# Fitting an antibody Fv to an acidic face of ComGD

Carboxylates are costly to bury: each gives up water and needs a charge or hydrogen-bond donor in return. This site on ComGD, a minor pilin of the Enterococcus competence type IV pilus, sets several of them beside aromatic and aliphatic side chains, so a binder faces two kinds of chemistry at once. All structures and outcomes here are computed, with no assay behind them.

Target sequence: VLAFSAWKNELAVYQFFSQFEKRIYSTQKIAIVNQIQTGFYWNSEENQIIFHVPNPDKINWEVLDIPDEFTLKRHASITFAAGTGNESSLKAYQFYWEEKGQTITYQFQMGSGRYTKRIE

Starting Fv: VH: QVHLVQSGSELKKPGASVKVSCKASGYTNTRRLYKWVRQAPGQGLEWMGWIRRSTRQPAYAQGFTGRFVFSLDTSVDTAFLEISSLKTEDTGIYYCATLFKYRKSWSPGTNRIKEVWGRGTLVTVSS VL: QSVLTQPPSASGTPGQSVNISCSGSSSNPWLVFFYWYQQLPGTAPKLLIYRDDVRASGVPDRFSGSKSDTSASLAISGLRSEDEADYYCATWDVGENVSLFGGGTKLTVL

The predicted pose of the binder on its target:
Amino acid sequence: VLAFSAWKNELAVYQFFSQFEKRIYSTQKIAIVNQIQTGFYWNSEENQIIFHVPNPDKINWEVLDIPDEFTLKRHASITFAAGTGNESSLKAYQFYWEEKGQTITYQFQMGSGRYTKRIE
Amino acid sequence: QVHLVQSGSELKKPGASVKVSCKASGYTNTRRLYKWVRQAPGQGLEWMGWIRRSTRQPAYAQGFTGRFVFSLDTSVDTAFLEISSLKTEDTGIYYCATLFKYRKSWSPGTNRIKEVWGRGTLVTVSS
Amino acid sequence: QSVLTQPPSASGTPGQSVNISCSGSSSNPWLVFFYWYQQLPGTAPKLLIYRDDVRASGVPDRFSGSKSDTSASLAISGLRSEDEADYYCATWDVGENVSLFGGGTKLTVL
């Protein structure tokens, strides 16, 4: 029973990171393909990541809730330039997973819009 | 269930200080964000700012960056609002509120929210 | 500073429908999500609608919200005398990463 409940919580956390990475990629791709600025931001009010993804479907904002298992240690407004998809500054998102003692850092690289992921 | 219990009414003279408490009870949530809202007599609601339990870093709305201080005592799950150098225009009801998320499924992006408000603390500043 | 504009009052008769508007500046595209609060006389505000159109737990389905660009609307169908209250919209501003309230609308049920 305890192992089953813990397994469900871990699965939700891993799915969060899978979705976060997937949406970063698609958000950047939209900036390149559609020639429009996109980005993602932390909504402090509801503690969620919101993605600005303007497109023909008129979906302006997509929501990804941050699991309660994480403390957001670092956050930033990440923008992807129209056409290039480049991010112009060194910014990071850093999640602390207290139950595992792990820190997950997404470090964005200047001028590319790519990131490195580090788990410590 | 989560409940917010605020301290009782305060009557103060201009120049004094006041510290309003907001004690959380029920489920423990280490990511809890406490929001403060002021309502002057006969007026609307005014966002003052917030403080996040996990970082203890406050954010203040414009106009509340001076005499207003948010703090936390996590050992007793209590948020505080301290107002120094009280003015008569500080008279009003001060609410604390917190947002609680429920996971509807283990899939991301499906959380419901519930927002819990304290009953308010009346602060009266008169000479 | 961003401003949310609400009519100062609204009225209706029992059984009717009423809409309460909430307008943000047309020049501010960064008003992301709208929230609606009910404040009954002498009580704390209660969240009715979040993320533009999602009803909070326990809120009857006769309350509904909608958003168009930087404006929002709260619809109340089947008005009841207990709906007489002050109603506030609020929004989250991406640019400033803060919330702000509208001025409030006093609803009278005649």

Numbering runs sequentially along each chain and follows no antibody scheme. Binder residues carry VH or VL, and residues without a prefix are the target's. Each mutant is made from, and compared with, the best design so far.

## CDR-H3 and the acids around D65

The first mutant combines VH K101R and VH N111S. VH K101 forms a salt bridge with D65 and hydrogen-bonds to the backbone of E46, N47 and I66, while VH N111 rests against D65. The predicted effect of the pair on binding is positive. The arginine keeps the lysine's contacts and adds a salt bridge to D68, and the serine hydrogen-bonds to D65. A broad guanidinium group plausibly serves more acceptors than an amine can, though either swap may contribute. Both are carried forward.

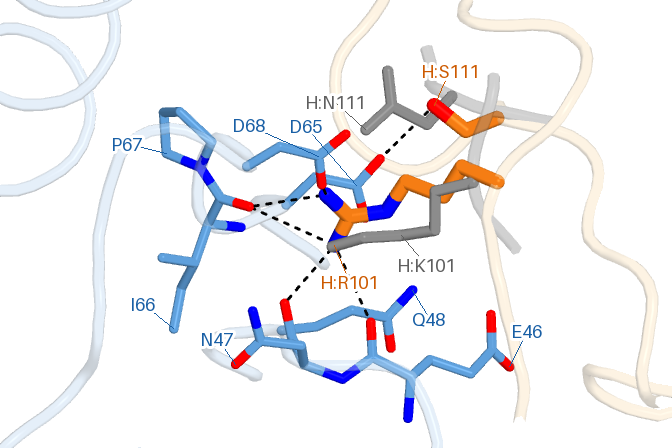
VH K101R and VH N111S near E46, N47, D65, I66 and D68, with old side chains gray, new ones orange and target residues blue. These views use one predicted model apiece and draw its polar contacts as dashes; the discussion ignores those that don't recur across predictions.

Next come VH K104R and VH T110S. The lysine pairs with D68, and the threonine only grazes D65. In silico, these swaps should not alter affinity for the target. The arginine pairs with E69 and leans on A12, while the serine finds no lasting partner. Trading one acid for another seems an even exchange, and neither swap is kept.

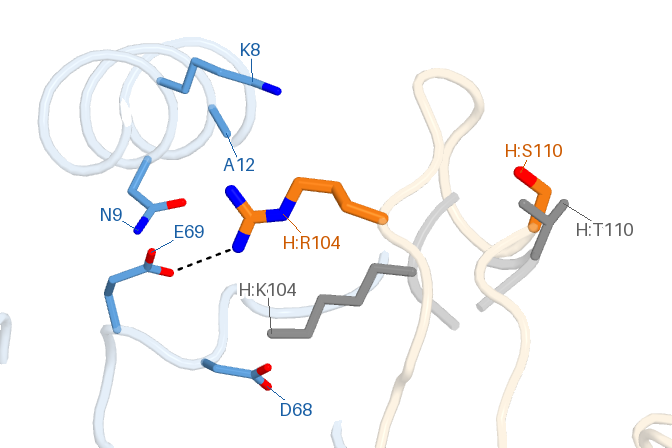
VH K104R and VH T110S, with target K8, N9, A12, D68 and E69.

## CDR-H1, CDR-H2 and CDR-L3 along the target loops

VH R31N, VH P108G and VL W92L enter together. VH R31 lies against D68 and E69, bonds to their backbone and pairs with E98. VH P108 touches L64, and VL W92 touches N43. The predicted consequence is preserved binding. The asparagine and glycine make only glancing contacts, while the leucine still meets N43. VH R52 gains a bond to the S44 backbone, which may help offset the losses. The best design so far stays unchanged.

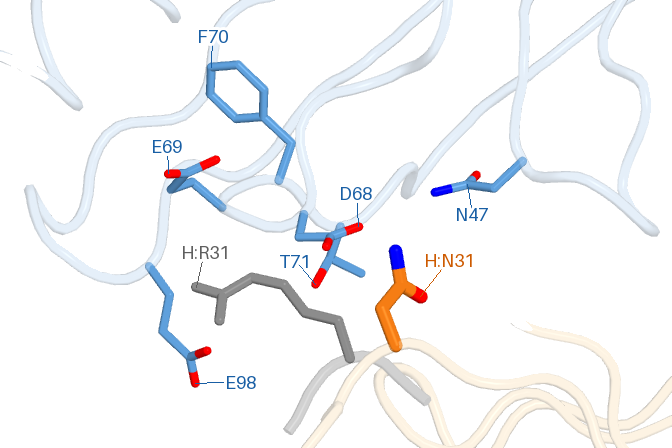
VH R31N beside target N47, D68, E69, F70 and E98.

VH R31N returns, now with VH T110A and VL S99T. The arginine again starts on D68, E69 and E98, while VH T110 skims D65 and VL S99 skims E45. For this mutant, the modelled strength of binding grows. VH A110 settles against V63, VL T99 hydrogen-bonds to E45, and VH R52 bonds to the S44 backbone. Since VH N31 hardly reaches the target, the small nonpolar contact and the new donor to E45 are likelier explanations, but no swap is isolated. All three are kept.

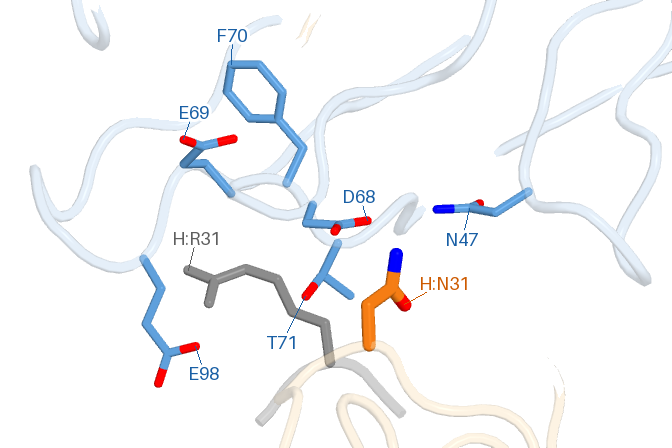
VH R31N in this mutant, with target N47, D68, E69, T71 and E98.

The next pair is VH S54K and VL N97D. The serine brushes T71, and the asparagine has no stable contact. Under these swaps, predicted affinity goes up. VH K54 bonds to the D68 backbone, and VL D97 bonds to both the backbone and side chain of S44. Elsewhere, VH K35 gains a salt bridge to E46 and VH R52 a bond to the E45 backbone. An acid can apparently suit this acidic face when it meets donors. Both swaps are carried forward.

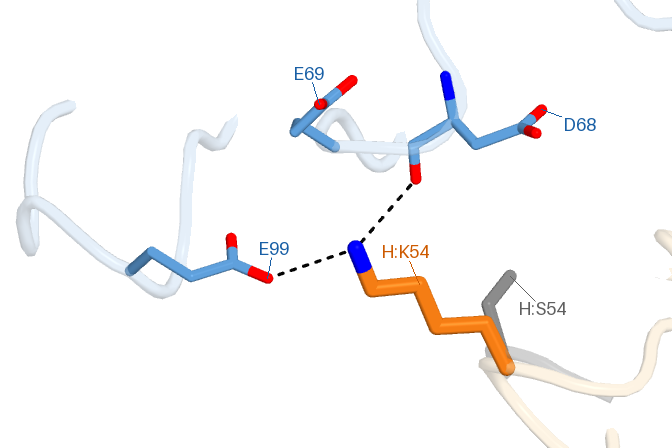
VH S54K near target D68, E69 and E99, with the old binder laid onto the new pose.

## The rim and the CDR-L3 contacts

VH I113P and VL D53N replace two residues with no steady hold on the target. Their computed effect on binding is neutral. Neither new residue makes contact. VH R101 loses its bonds to the N47 and I66 backbone but gains a salt bridge to E46, perhaps in compensation. The swaps are set aside.

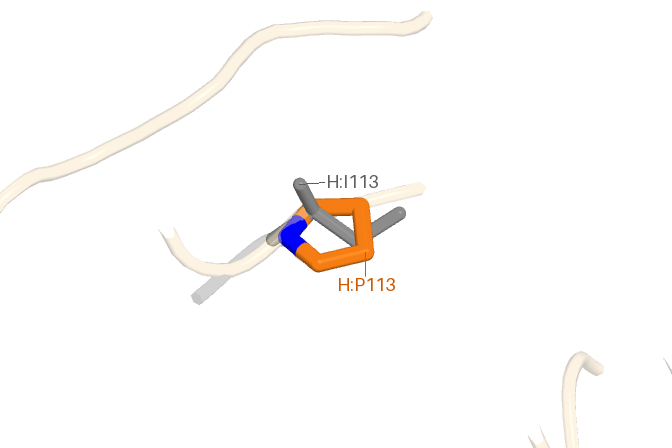
VH I113P, with no target residue close enough to be drawn.

VL Y35H and VL V94M alter a tyrosine at the fringe of E46 and a valine lying against Y41. In silico, the pair should leave affinity about where it is. The histidine makes no lasting contact, and the methionine spans Y41 and W61, while VL F33 loses I50. Nonpolar contact seems to be redistributed with little net gain, and neither swap is kept.

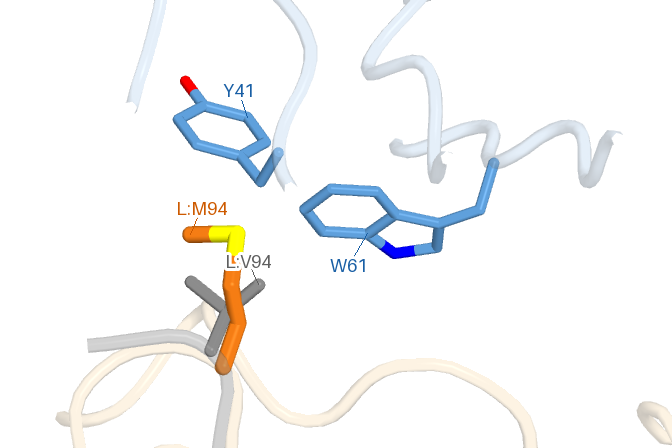
VL V94M beside target Y41 and W61.

VH R103G and VL T99A remove an arginine with no regular target partner and the threonine that bonds to E45. The expected consequence is weakened binding. Neither replacement engages the target, VH K35 loses its bridge to E46, and VH E115 ends up near the like-charged E45. Poorer compensation of these acids is a reasonable explanation, although glycine may also loosen CDR-H3. The mutant is dropped.

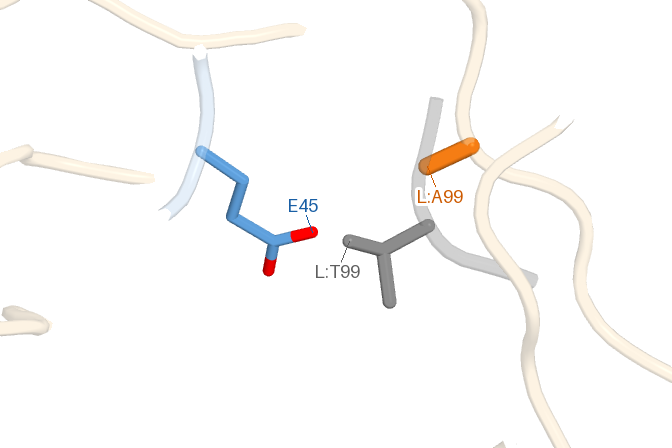
VL T99A beside target E45.

## Around the S44–E46 loop

VH R52K and VL D97E each conserve charge. The arginine bonds to the backbone of S44 and E45, and the aspartate holds S44. For this mutant, the predicted strength of binding shrinks. The pose shifts, with the lysine meeting W42 and the L72 backbone, and the glutamate bonding to H75. Gripping this loop probably depends on side-chain length and shape as well as charge. Neither swap is retained.

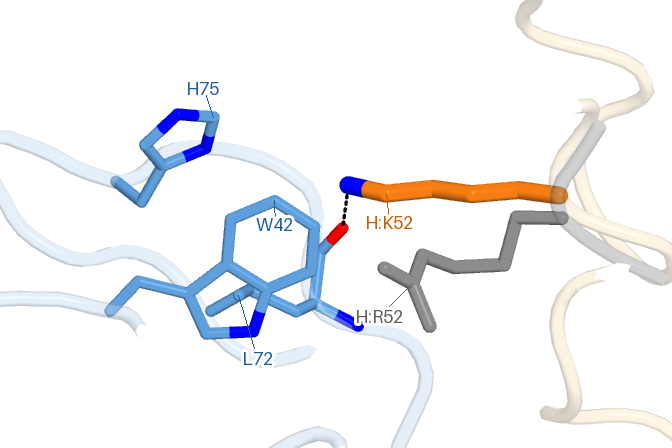
VH R52K near target W42, L72 and H75, with the old binder laid onto the new pose.

Another mutant carries VH W50S, VH R101Y and VH W106D. VH W50 covers S44 and E45, and VH W106 lies on K8 and L11. VH R101 bridges D65 and D68 while bonding to nearby backbone. Under these swaps, computed affinity goes down sharply. The serine and aspartate lose touch with the target, and the tyrosine offers only a hydrogen bond to D68. Removing two large packing surfaces and a central cation likely adds up, in unknown shares. All three swaps are discarded.

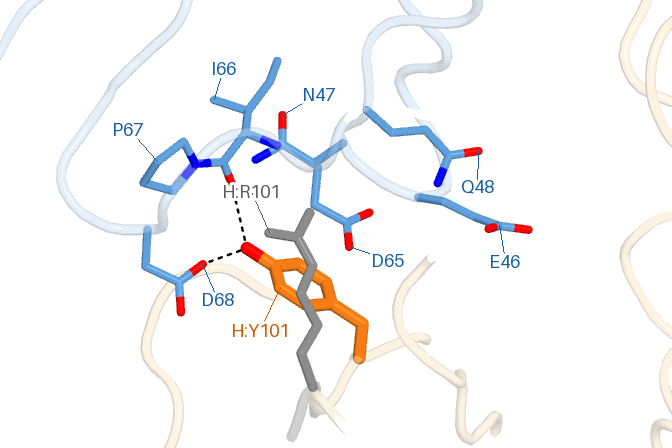
VH R101Y among target E46, N47, D65, I66 and D68.

VH W50Y comes with VL Y35I and VL V94K. The tryptophan sits on S44 and E45, the tyrosine just reaches E46, and the valine touches Y41. The predicted effect on binding is strongly negative. VH Y50 keeps the packing and adds a bond to S44, VL K94 still meets Y41, and VL I35 makes no steady contact. VL D97 loses its bonds to S44, which may matter, but the contacts do not explain so large a drop. The mutant is not kept.

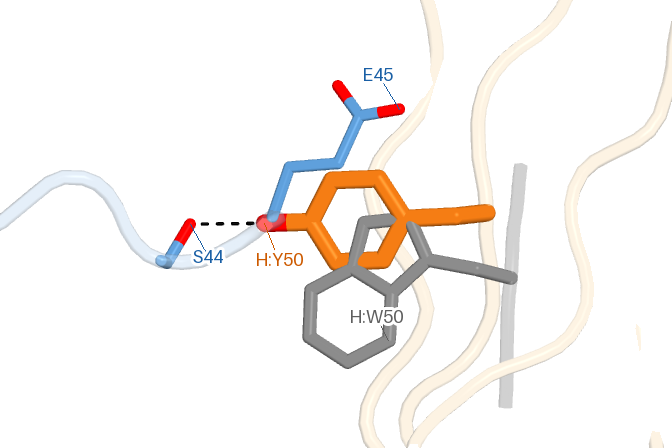
VH W50Y beside target S44 and E45.

VH R52K is now paired with VH R101W. The first arginine holds the backbone of S44 and E45, and the second ties D65 and D68 to the backbone of E46, N47 and I66. In silico, the pair should lower affinity. The lysine keeps the S44 bond, while the tryptophan lies across E46, Q48 and D65 without the arginine's polar network. Bulk seems a poor substitute for charge here, though VH R52K also appears in an earlier mutant that fares worse. Both arginines stay.

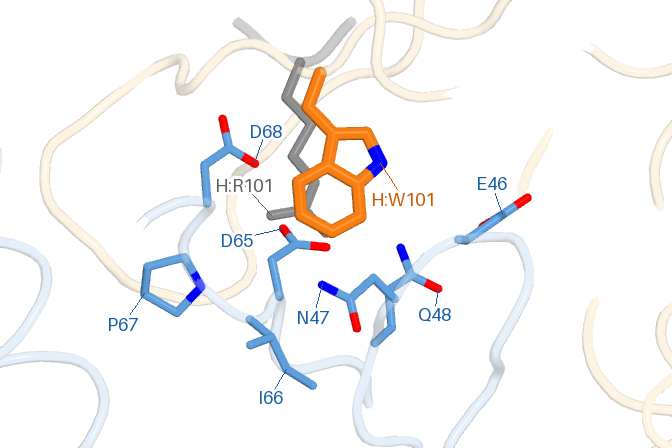
VH R101W among target E46, Q48, D65 and D68.

## CDR-L1, CDR-L2 and the strands around V63

VL R51Y and VL D97E change an arginine in faint contact with Q48 and V63 and the aspartate bonded to S44. The modelled consequence is weakened binding. The tyrosine bonds to Q48 and rests on V63, but the glutamate has no steady partner, and VH R101 loses its D68 bridge and some backbone bonds. Both mutants containing VL D97E lose that position's hold on S44, suggesting that the extra methylene misplaces the carboxylate. Neither swap is adopted.

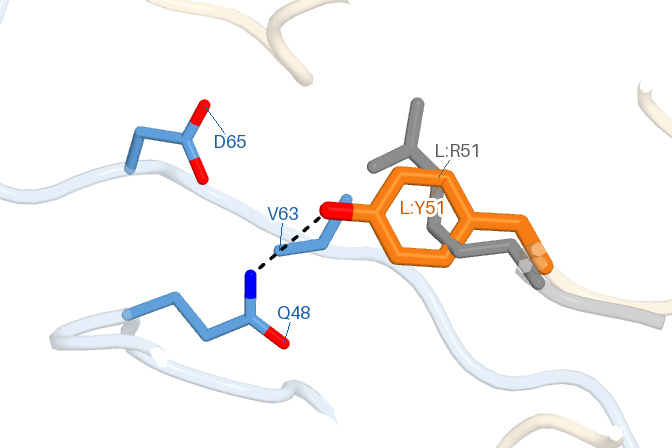
VL R51Y beside target Q48, V63 and D65.

VH L33K, VL F33E and VL Y35P replace a leucine against E45, a phenylalanine on I50, W61 and V63, and the tyrosine near E46. For this mutant, the expected strength of binding shrinks greatly. No reliable pose emerges, so new contacts cannot be read. A carboxylate facing a hydrophobic patch is a plausible cause, as is backbone distortion by proline, and the lysine cannot be excluded. The mutant is dropped.

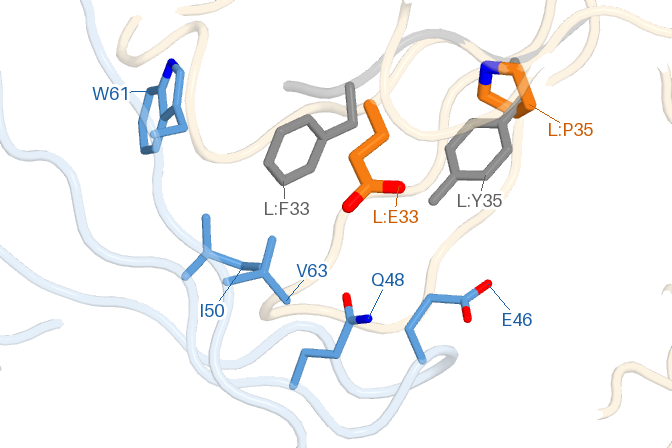
VL F33E and VL Y35P near target E46, I50, W61 and V63, with the mutant laid onto the earlier design's pose.

## The whole interface

The best design overall carries VH R31N, S54K, K101R, T110A and N111S, with VL N97D and S99T. It is predicted to bind far better than the start, and its modelled interface is moderately confident.

Final Fv: VH: QVHLVQSGSELKKPGASVKVSCKASGYTNTNRLYKWVRQAPGQGLEWMGWIRRKTRQPAYAQGFTGRFVFSLDTSVDTAFLEISSLKTEDTGIYYCATLFRYRKSWSPGASRIKEVWGRGTLVTVSS VL: QSVLTQPPSASGTPGQSVNISCSGSSSNPWLVFFYWYQQLPGTAPKLLIYRDDVRASGVPDRFSGSKSDTSASLAISGLRSEDEADYYCATWDVGEDVTLFGGGTKLTVL

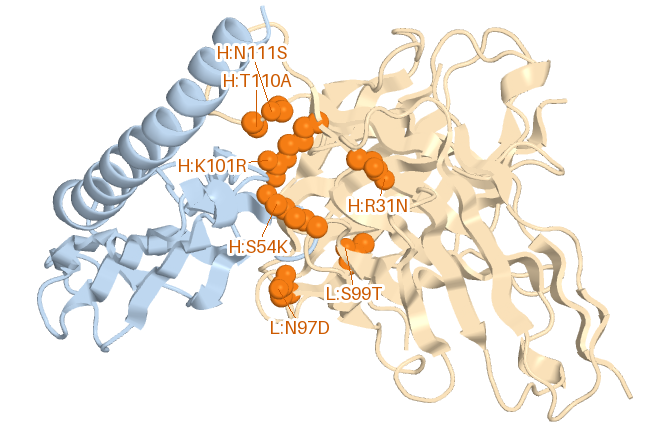
The final complex, with the target pale blue, the binder pale orange and side chains that differ from the start as orange spheres.

Because every mutant combines swaps, preferences at single positions are inferences. The predictions favor well-placed cations and donors around the acids: arginine at VH 101 for D65, D68 and nearby backbone, serine at VH 111 for D65, lysine at VH 35 for E45 and E46, and lysine at VH 54 for the D68 backbone. Around S44 and E45, they favor tryptophan at VH 50, arginine at VH 52, a short aspartate at VL 97 and threonine at VL 99.

The nonpolar surfaces appear to want nonpolar cover. VL W30, V32, F33 and V94 and VH A110 supply it over the target's Y41, I50, W61 and V63, as VH W106 does near L11. The predictions argue against putting charges on those surfaces, replacing VH R101 with an aromatic residue, stripping donors from E45, or assuming that a swap of like charge will preserve the grip on S44.